# Mutations in a minibinder against ribonuclease VapC

The target is ribonuclease VapC: MLKYMLDTCICIYTLKNRPQRVRKTFQFYHNQLCISTVTLMELIKGAEKSGNPKANMMVLEGFVARLAVLDFDSKAAVHAGQIIAELERSGLRIGAYDNQIAGHARSQGLIIVTNNVREFERVAGLRVENWVN

The starting binder is: NNMSSEERIEYLKNRIIYMLLELEEKGYISSKTVKNLAKDVLDEGDEEILERIFKRFKKRYEEVVLR

Predicted starting complex, target first:
Amino acid sequence: MLKYMLDTCICIYTLKNRPQRVRKTFQFYHNQLCISTVTLMELIKGAEKSGNPKANMMVLEGFVARLAVLDFDSKAAVHAGQIIAELERSGLRIGAYDNQIAGHARSQGLIIVTNNVREFERVAGLRVENWVN
Amino acid sequence: NNMSSEERIEYLKNRIIYMLLELEEKGYISSKTVKNLAKDVLDEGDEEILERIFKRFKKRYEEVVLR
């Protein structure tokens, strides 16, 4: 049923820019979309650090209501650790939270949706789509 | 409750808009924030999604207004 995991970057982009095309795509796939609790943590951090935490938390809660939220579990952790090791053996790195999000998506067989494709394309066994543009 | 899905959707939209207006009146959120959130709610046609929005906003409203 779930097919797509949104990364933190596309979530932030969508919240800030309110792009009509991406929002319509989200509506079309609404029961297939999720985020990791890692992404939720990053979005909450952004709202709490913002100039208007109360209002931005409400905006975030409205956004998250349209998504499934998957707990980052031990299976996700195994894949995240494997991804870190795989990348380091190749002399590569991606962001620390991006490792976790990639591991979570791979552990669930989900496609990462992001506007920062270059970061996630480095990860073996992970399908990546960009819904911006 | 014997309300049709269409009636439930309108009920939820009205309840959510009421809470947003109360929060605006108390200064918790700006008119711009209310306008954006209300537009998102009014454009939403899915009952299950509106129910989730309602529950989340009601929890926030109770924490801020009713404490």

All structures and changes in binding described here are computed predictions, not laboratory measurements.

1. In the N36Y+E48D variant, predicted recognition of the target is better than in the starting design. Binder N36, on helix 2, rests against target R18. The tyrosine keeps that contact, reaches target V59 and hydrogen-bonds to the backbone of target L15. Binder T33 also settles against target A55, and binder D43 pairs with target R23. Position 48 makes no lasting contact either way, so the tyrosine is the likelier cause, though the mutations are not tested separately. Both are carried forward in the incumbent.

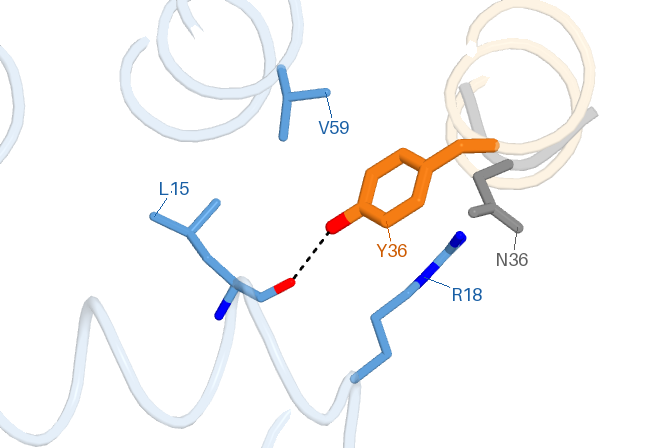
N36Y with target L15, R18 and V59, showing the old side chain in gray, the new one in orange and target residues in blue. Throughout, dashed lines are the polar contacts of just the one model drawn; the text counts only contacts that most of the models share.

2. Modelling D40Y suggests far poorer binding than the incumbent's. Binder D40, on helix 2, forms salt bridges with target R18 and R23, and with tyrosine there the binder can no longer be placed reliably. A bulky neutral ring is probably a poor substitute for a carboxylate between arginines. The aspartate stays.

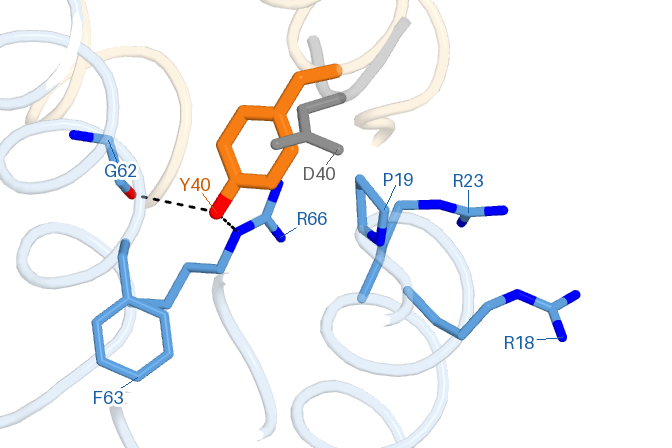
D40Y among target R18, P19, R23, G62, F63 and R66.

3. The R52D variant is predicted to bind much worse, and is dropped. Binder R52, on helix 3, lies against target A65 and hydrogen-bonds to its backbone, whereas the variant has no dependable docked structure. Aspartate is much shorter and cannot donate a hydrogen bond to a backbone carbonyl, which plausibly accounts for the loss.

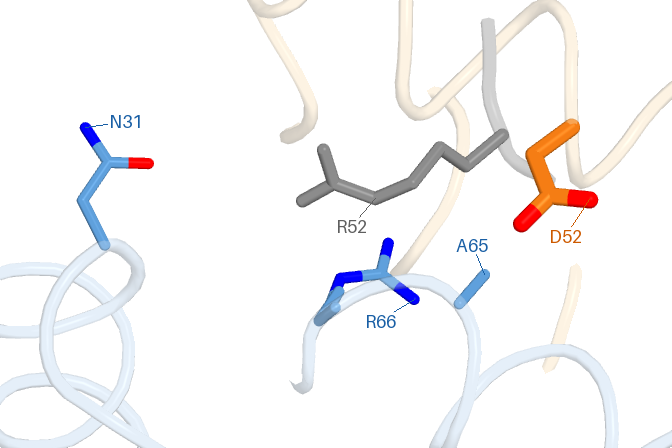
R52D near target N31, A65 and R66.

4. The binder bearing L23F+T33L is expected to hold the target far less well than the incumbent. Binder L23, on helix 1, contacts target M58, and binder T33, on helix 2, contacts target A55. With both enlarged, no convincing complex emerges. Crowding against that target helix is a reasonable guess, but either mutation could be responsible, and neither is kept.

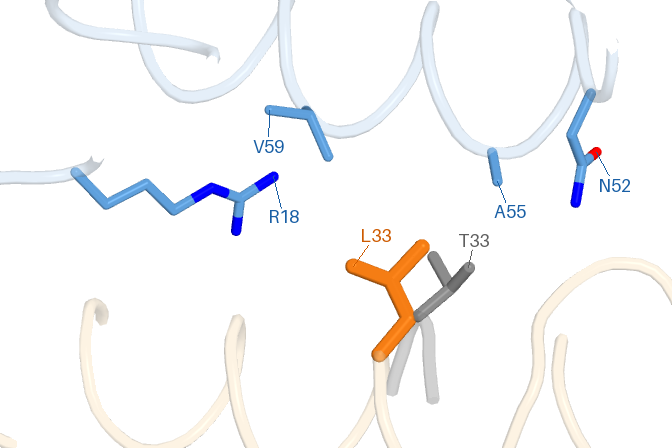
T33L with target R18, N52, A55 and V59.

5. With R60K, computed recognition of the target is poorer. Binder R60, on helix 3, leans on target M58 and makes a salt bridge with target E61. Lysine loses the bridge and only grazes the methionine. Positive charge alone therefore seems insufficient here, and the flat guanidinium group may fit in a way the amine does not. The incumbent stands.

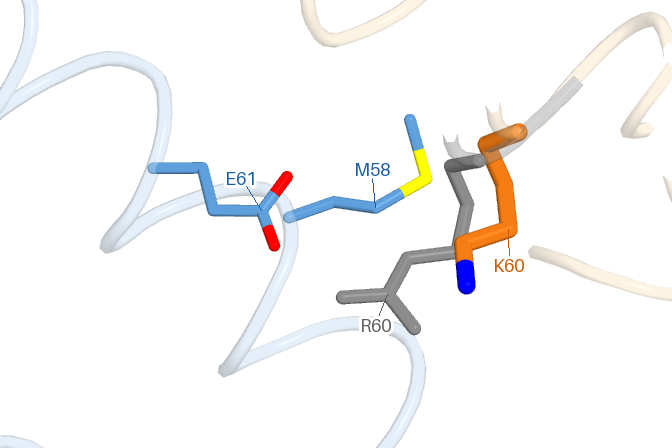
R60K beside target M58 and E61.

6. Evaluating D40L+I53H points to much weaker predicted binding, and the pair is discarded. Leucine cannot make the salt bridges from binder D40 to target R18 and R23. Histidine puts a polar ring on helix 3 where binder I53 lightly brushes target G62, A65 and R66. The variant's placement is uncertain. Losing the acid could be enough, given D40Y, but the histidine's share is unknown.

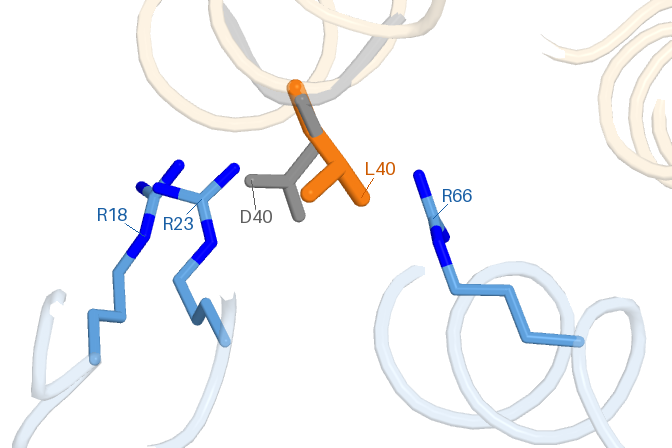
D40L with target R18, R23 and R66, the variant superimposed on the earlier design's pose.

7. As for I29V, the prediction is that it binds worse. Binder I29, in the loop between helices 1 and 2, touches both A55 and M58 of the target, while valine reaches only A55. The missing carbon apparently provides useful hydrophobic contact with the methionine, and isoleucine is retained.

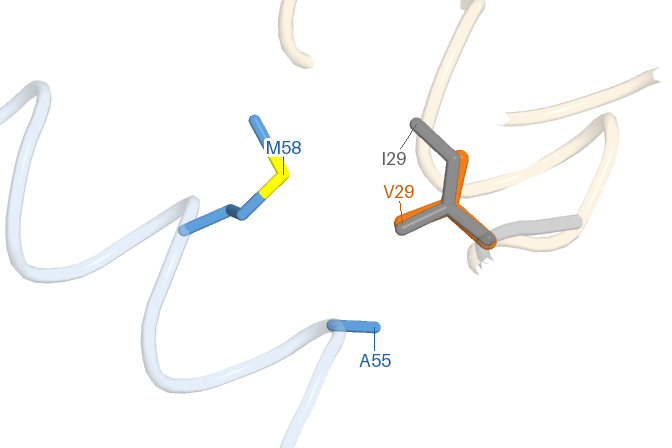
I29V next to target A55 and M58.

8. The binder carrying D43E is modelled to stick about as well as the incumbent. The salt bridge from binder D43, on helix 2, to target R23 gives way to a glancing contact. That bridge may contribute little, or an acid nearby may serve as well. The incumbent is unchanged.

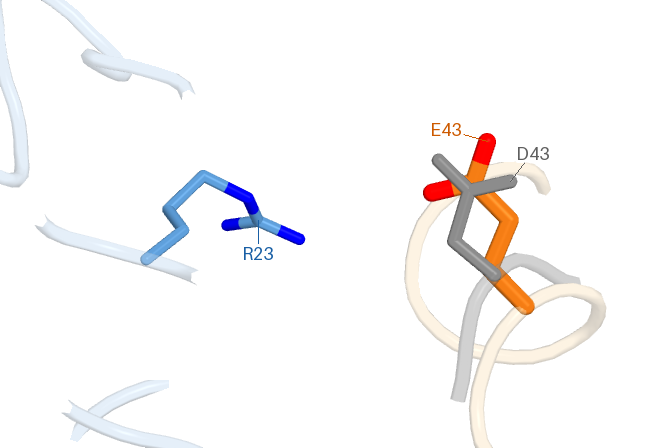
D43E and target R23.

9. In the Y36K variant, predicted recognition is far poorer. Binder Y36 covers target R18 and V59 and hydrogen-bonds to the target's L15 backbone; with lysine, no well-defined binding mode is found. The likely cost is twofold, since the ring's packing surface disappears and a positive charge arrives beside an arginine. Tyrosine remains.

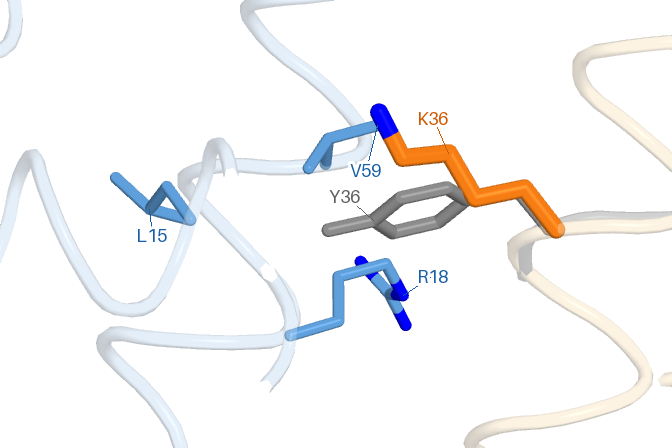
Y36K with target L15, R18 and V59.

10. The calculation for I49E suggests much poorer binding, so it is not adopted. Binder I49, on helix 3, sits against target H30 and R66, and the glutamate variant cannot be docked with confidence. An acid might seem a natural partner for that arginine, but this position probably serves as nonpolar packing, and the binder already has acids nearby at E44 and D46.

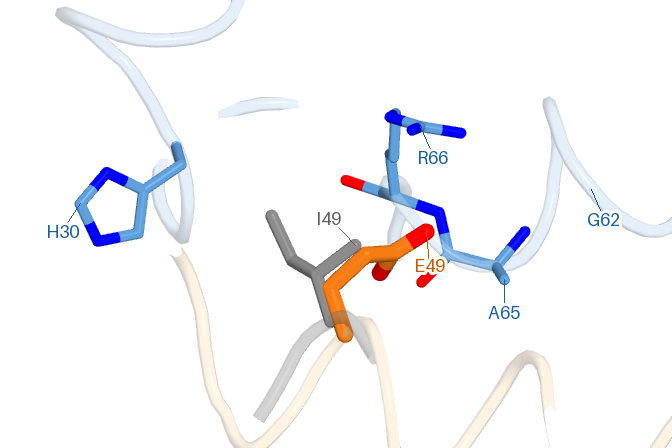
I49E with target H30, G62, A65 and R66, the variant overlaid on the earlier design's pose.

11. The R60H variant is predicted to bind better, and becomes the incumbent. Histidine preserves the contact with target M58 and replaces the salt bridge to target E61 with packing and a hydrogen bond. Meanwhile, binder D40 trades its bridge to target R18 for one to target R66. Taken with R60K, this suggests that a flat, hydrogen-bonding group matters more at position 60 than a positive charge.

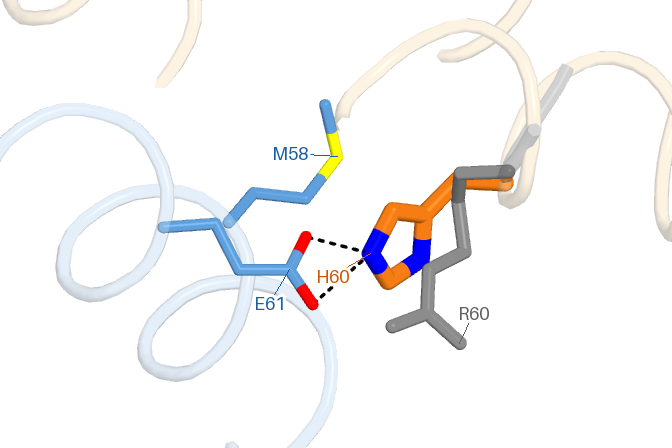
R60H beside target M58 and E61.

12. The binder bearing K58G is expected to grip the target better than the incumbent. Neither lysine nor glycine at this helix 3 position makes a persistent contact with the target, and the only other change is that binder I29 comes away from target A55. The contacts do not explain the gain, and glycine usually destabilizes a helix. The mutation is carried forward.

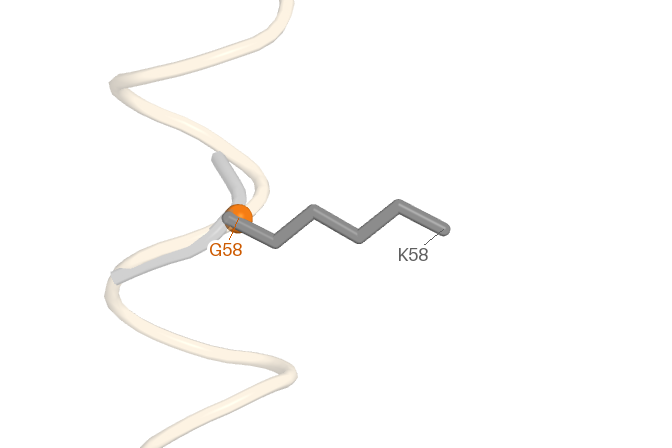
K58G, with no target residue near enough to draw.

13. With I49N, modelled recognition is poorer. Asparagine lies against target R66, as isoleucine does. Elsewhere, binder I29 regains target A55 and binder Y36 recovers its hydrogen bond to the target's L15 backbone, while binder R56 loses target V64. These mixed shifts give no clear explanation, but together with I49E the result suggests a preference for a hydrophobic side chain. I49 stays.

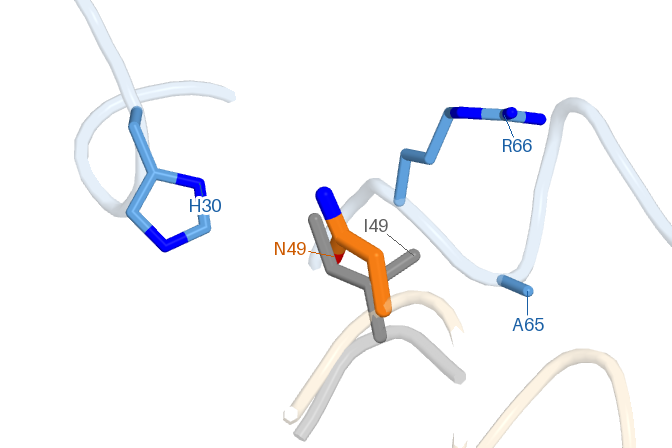
I49N near target H30, A65 and R66.

14. Modelling Y36Q+D46S indicates far weaker binding. Binder Y36 now spans target R18, P19 and V59, of which glutamine keeps only R18. Binder D46, in the loop before helix 3, hydrogen-bonds to target H30, which serine scarcely reaches. The bridge from binder D40 to target R66 and the contact of binder R56 with target V64 also go, although binder I29 returns to target A55. Both mutations remove interactions, so neither can be singled out, and both are set aside.

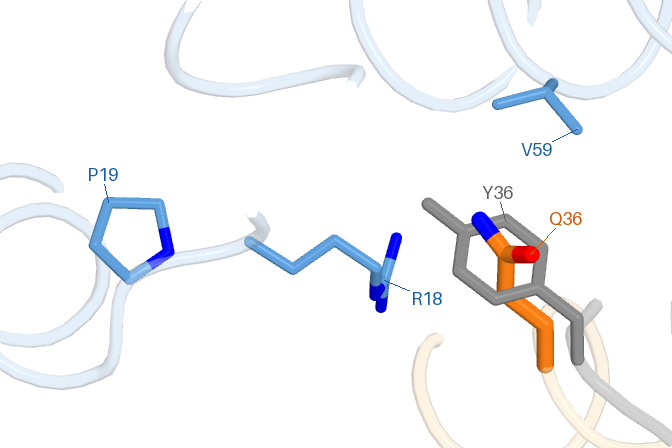
Y36Q with target R18, P19 and V59.

15. For L20Y+D40N, the prediction is much worse binding, with no trustworthy arrangement of the complex. In the incumbent, binder L20 on helix 1 only skims target M58, while binder D40 holds target R66 through a salt bridge and a backbone hydrogen bond. Asparagine has nearly the shape of aspartate without the charge, which again hints that the acid matters, though the added bulk at position 20 may also hurt. Neither mutation is kept.

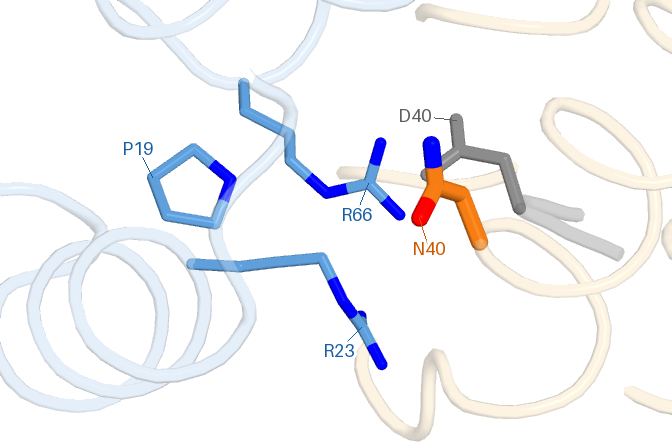
D40N among target P19, R23 and R66.

16. The binder carrying R56V is computed to stick better than the incumbent, and replaces it. On helix 3, binder R56 stretches across target E61, V64 and A65. Valine touches only E61, but binder I53 now closes onto target A65 and binder I29 again meets target A55. The smaller side chain may let the surrounding surfaces fit more snugly.

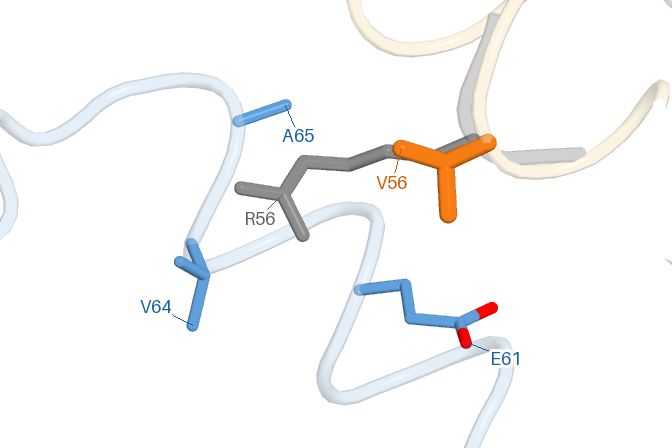
R56V with target E61, V64 and A65.

17. In the D46A variant, predicted recognition is far poorer. Binder D46 both rests on target H30 and hydrogen-bonds to it, and with alanine the binder has no reliable position on the target. This single mutation implies that the aspartate matters in its own right, perhaps through that bond and perhaps also by shaping the loop, consistent with the earlier variant containing D46S. The incumbent is retained.

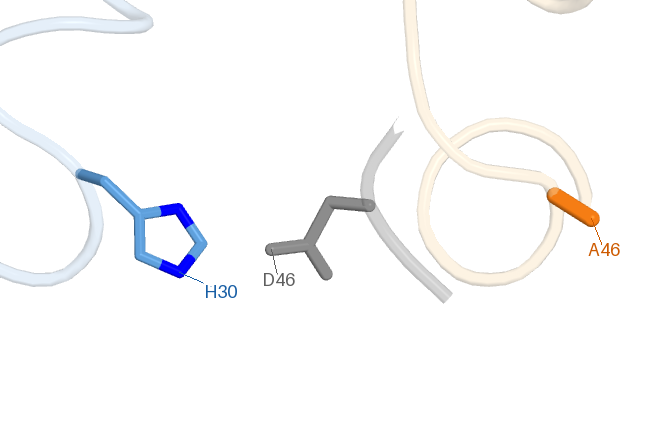
D46A and target H30, the variant superimposed on the earlier design's pose.

18. Evaluating L37W suggests much poorer predicted binding. Binder L37, on helix 2, nestles against target M58 and V59, whereas tryptophan lies on target V59 and G62. Binder I29 and T33 lose target A55, and binder Y36 loses target V59. New contacts form from binder Y36, I49 and F57 to target R23, H30 and G62, respectively, but apparently do not compensate. The large ring seems to lever the binder out of position, and leucine is kept.

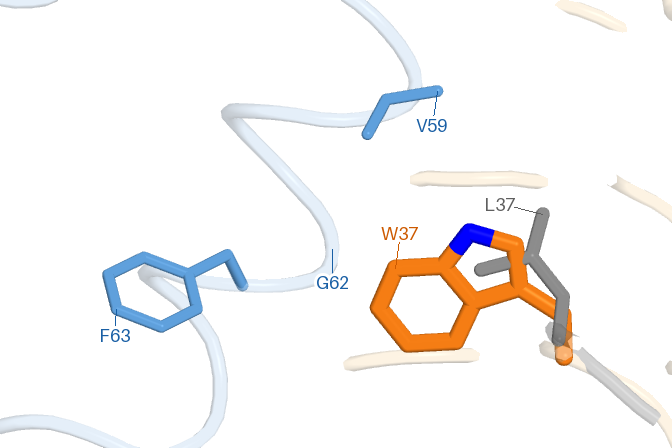
L37W with target V59, G62 and F63, the old binder overlaid on the new pose.

The best design carries N36Y+E48D+R56V+K58G+H60 in place of R60. It has a confidently modelled interface and is predicted to bind far better than the starting design. Its sequence is: NNMSSEERIEYLKNRIIYMLLELEEKGYISSKTVKYLAKDVLDEGDEDILERIFKVFGKHYEEVVLR

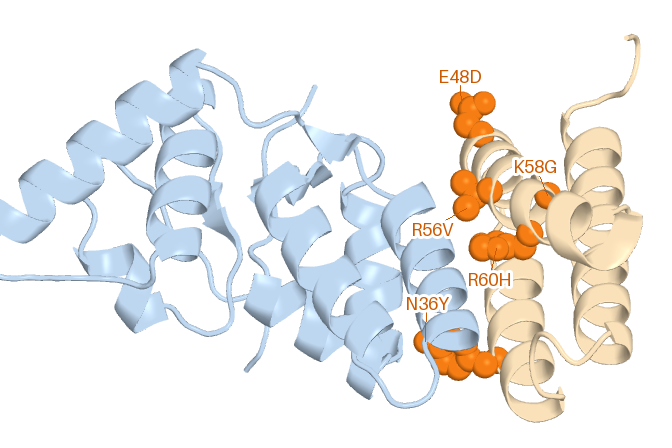
The final complex, with the target in pale blue, the binder in pale orange and side chains that differ from the start as orange spheres.

Against VapC, the predictions favor a binder that covers target A55, M58 and V59 with closely fitted, mostly hydrophobic side chains. Binder L23, Y28, I29, L37 and F57 gather around the methionine, with T33 on the alanine. Size appears to matter in both directions, since trimming I29 and enlarging L37 each lower predicted binding, as does enlarging L23 and T33 together. At binder position 36 the preference is for tyrosine, which in the final model contacts target V59 and both covers and hydrogen-bonds to target R18.

Beside this patch, the predictions favor acids. Binder D40 bridges target R18, R23 and R66, binder E44 also pairs with target R66, and binder D46 hydrogen-bonds to target H30; position 43 accepts either acid. Along binder helix 3, they favor hydrophobic I49 against target R66, R52 reaching the backbone of target A65, a compact valine at 56 against target E61, and histidine at 60 against target M58 and E61. Binder G58 is also favored, for reasons the contacts do not show. The binder changes to avoid, on these predictions, are removing the acid at 40 or 46, putting lysine at 36 or 60, making 49 polar, replacing R52 with a short acid, and forcing extra bulk into the hydrophobic patch.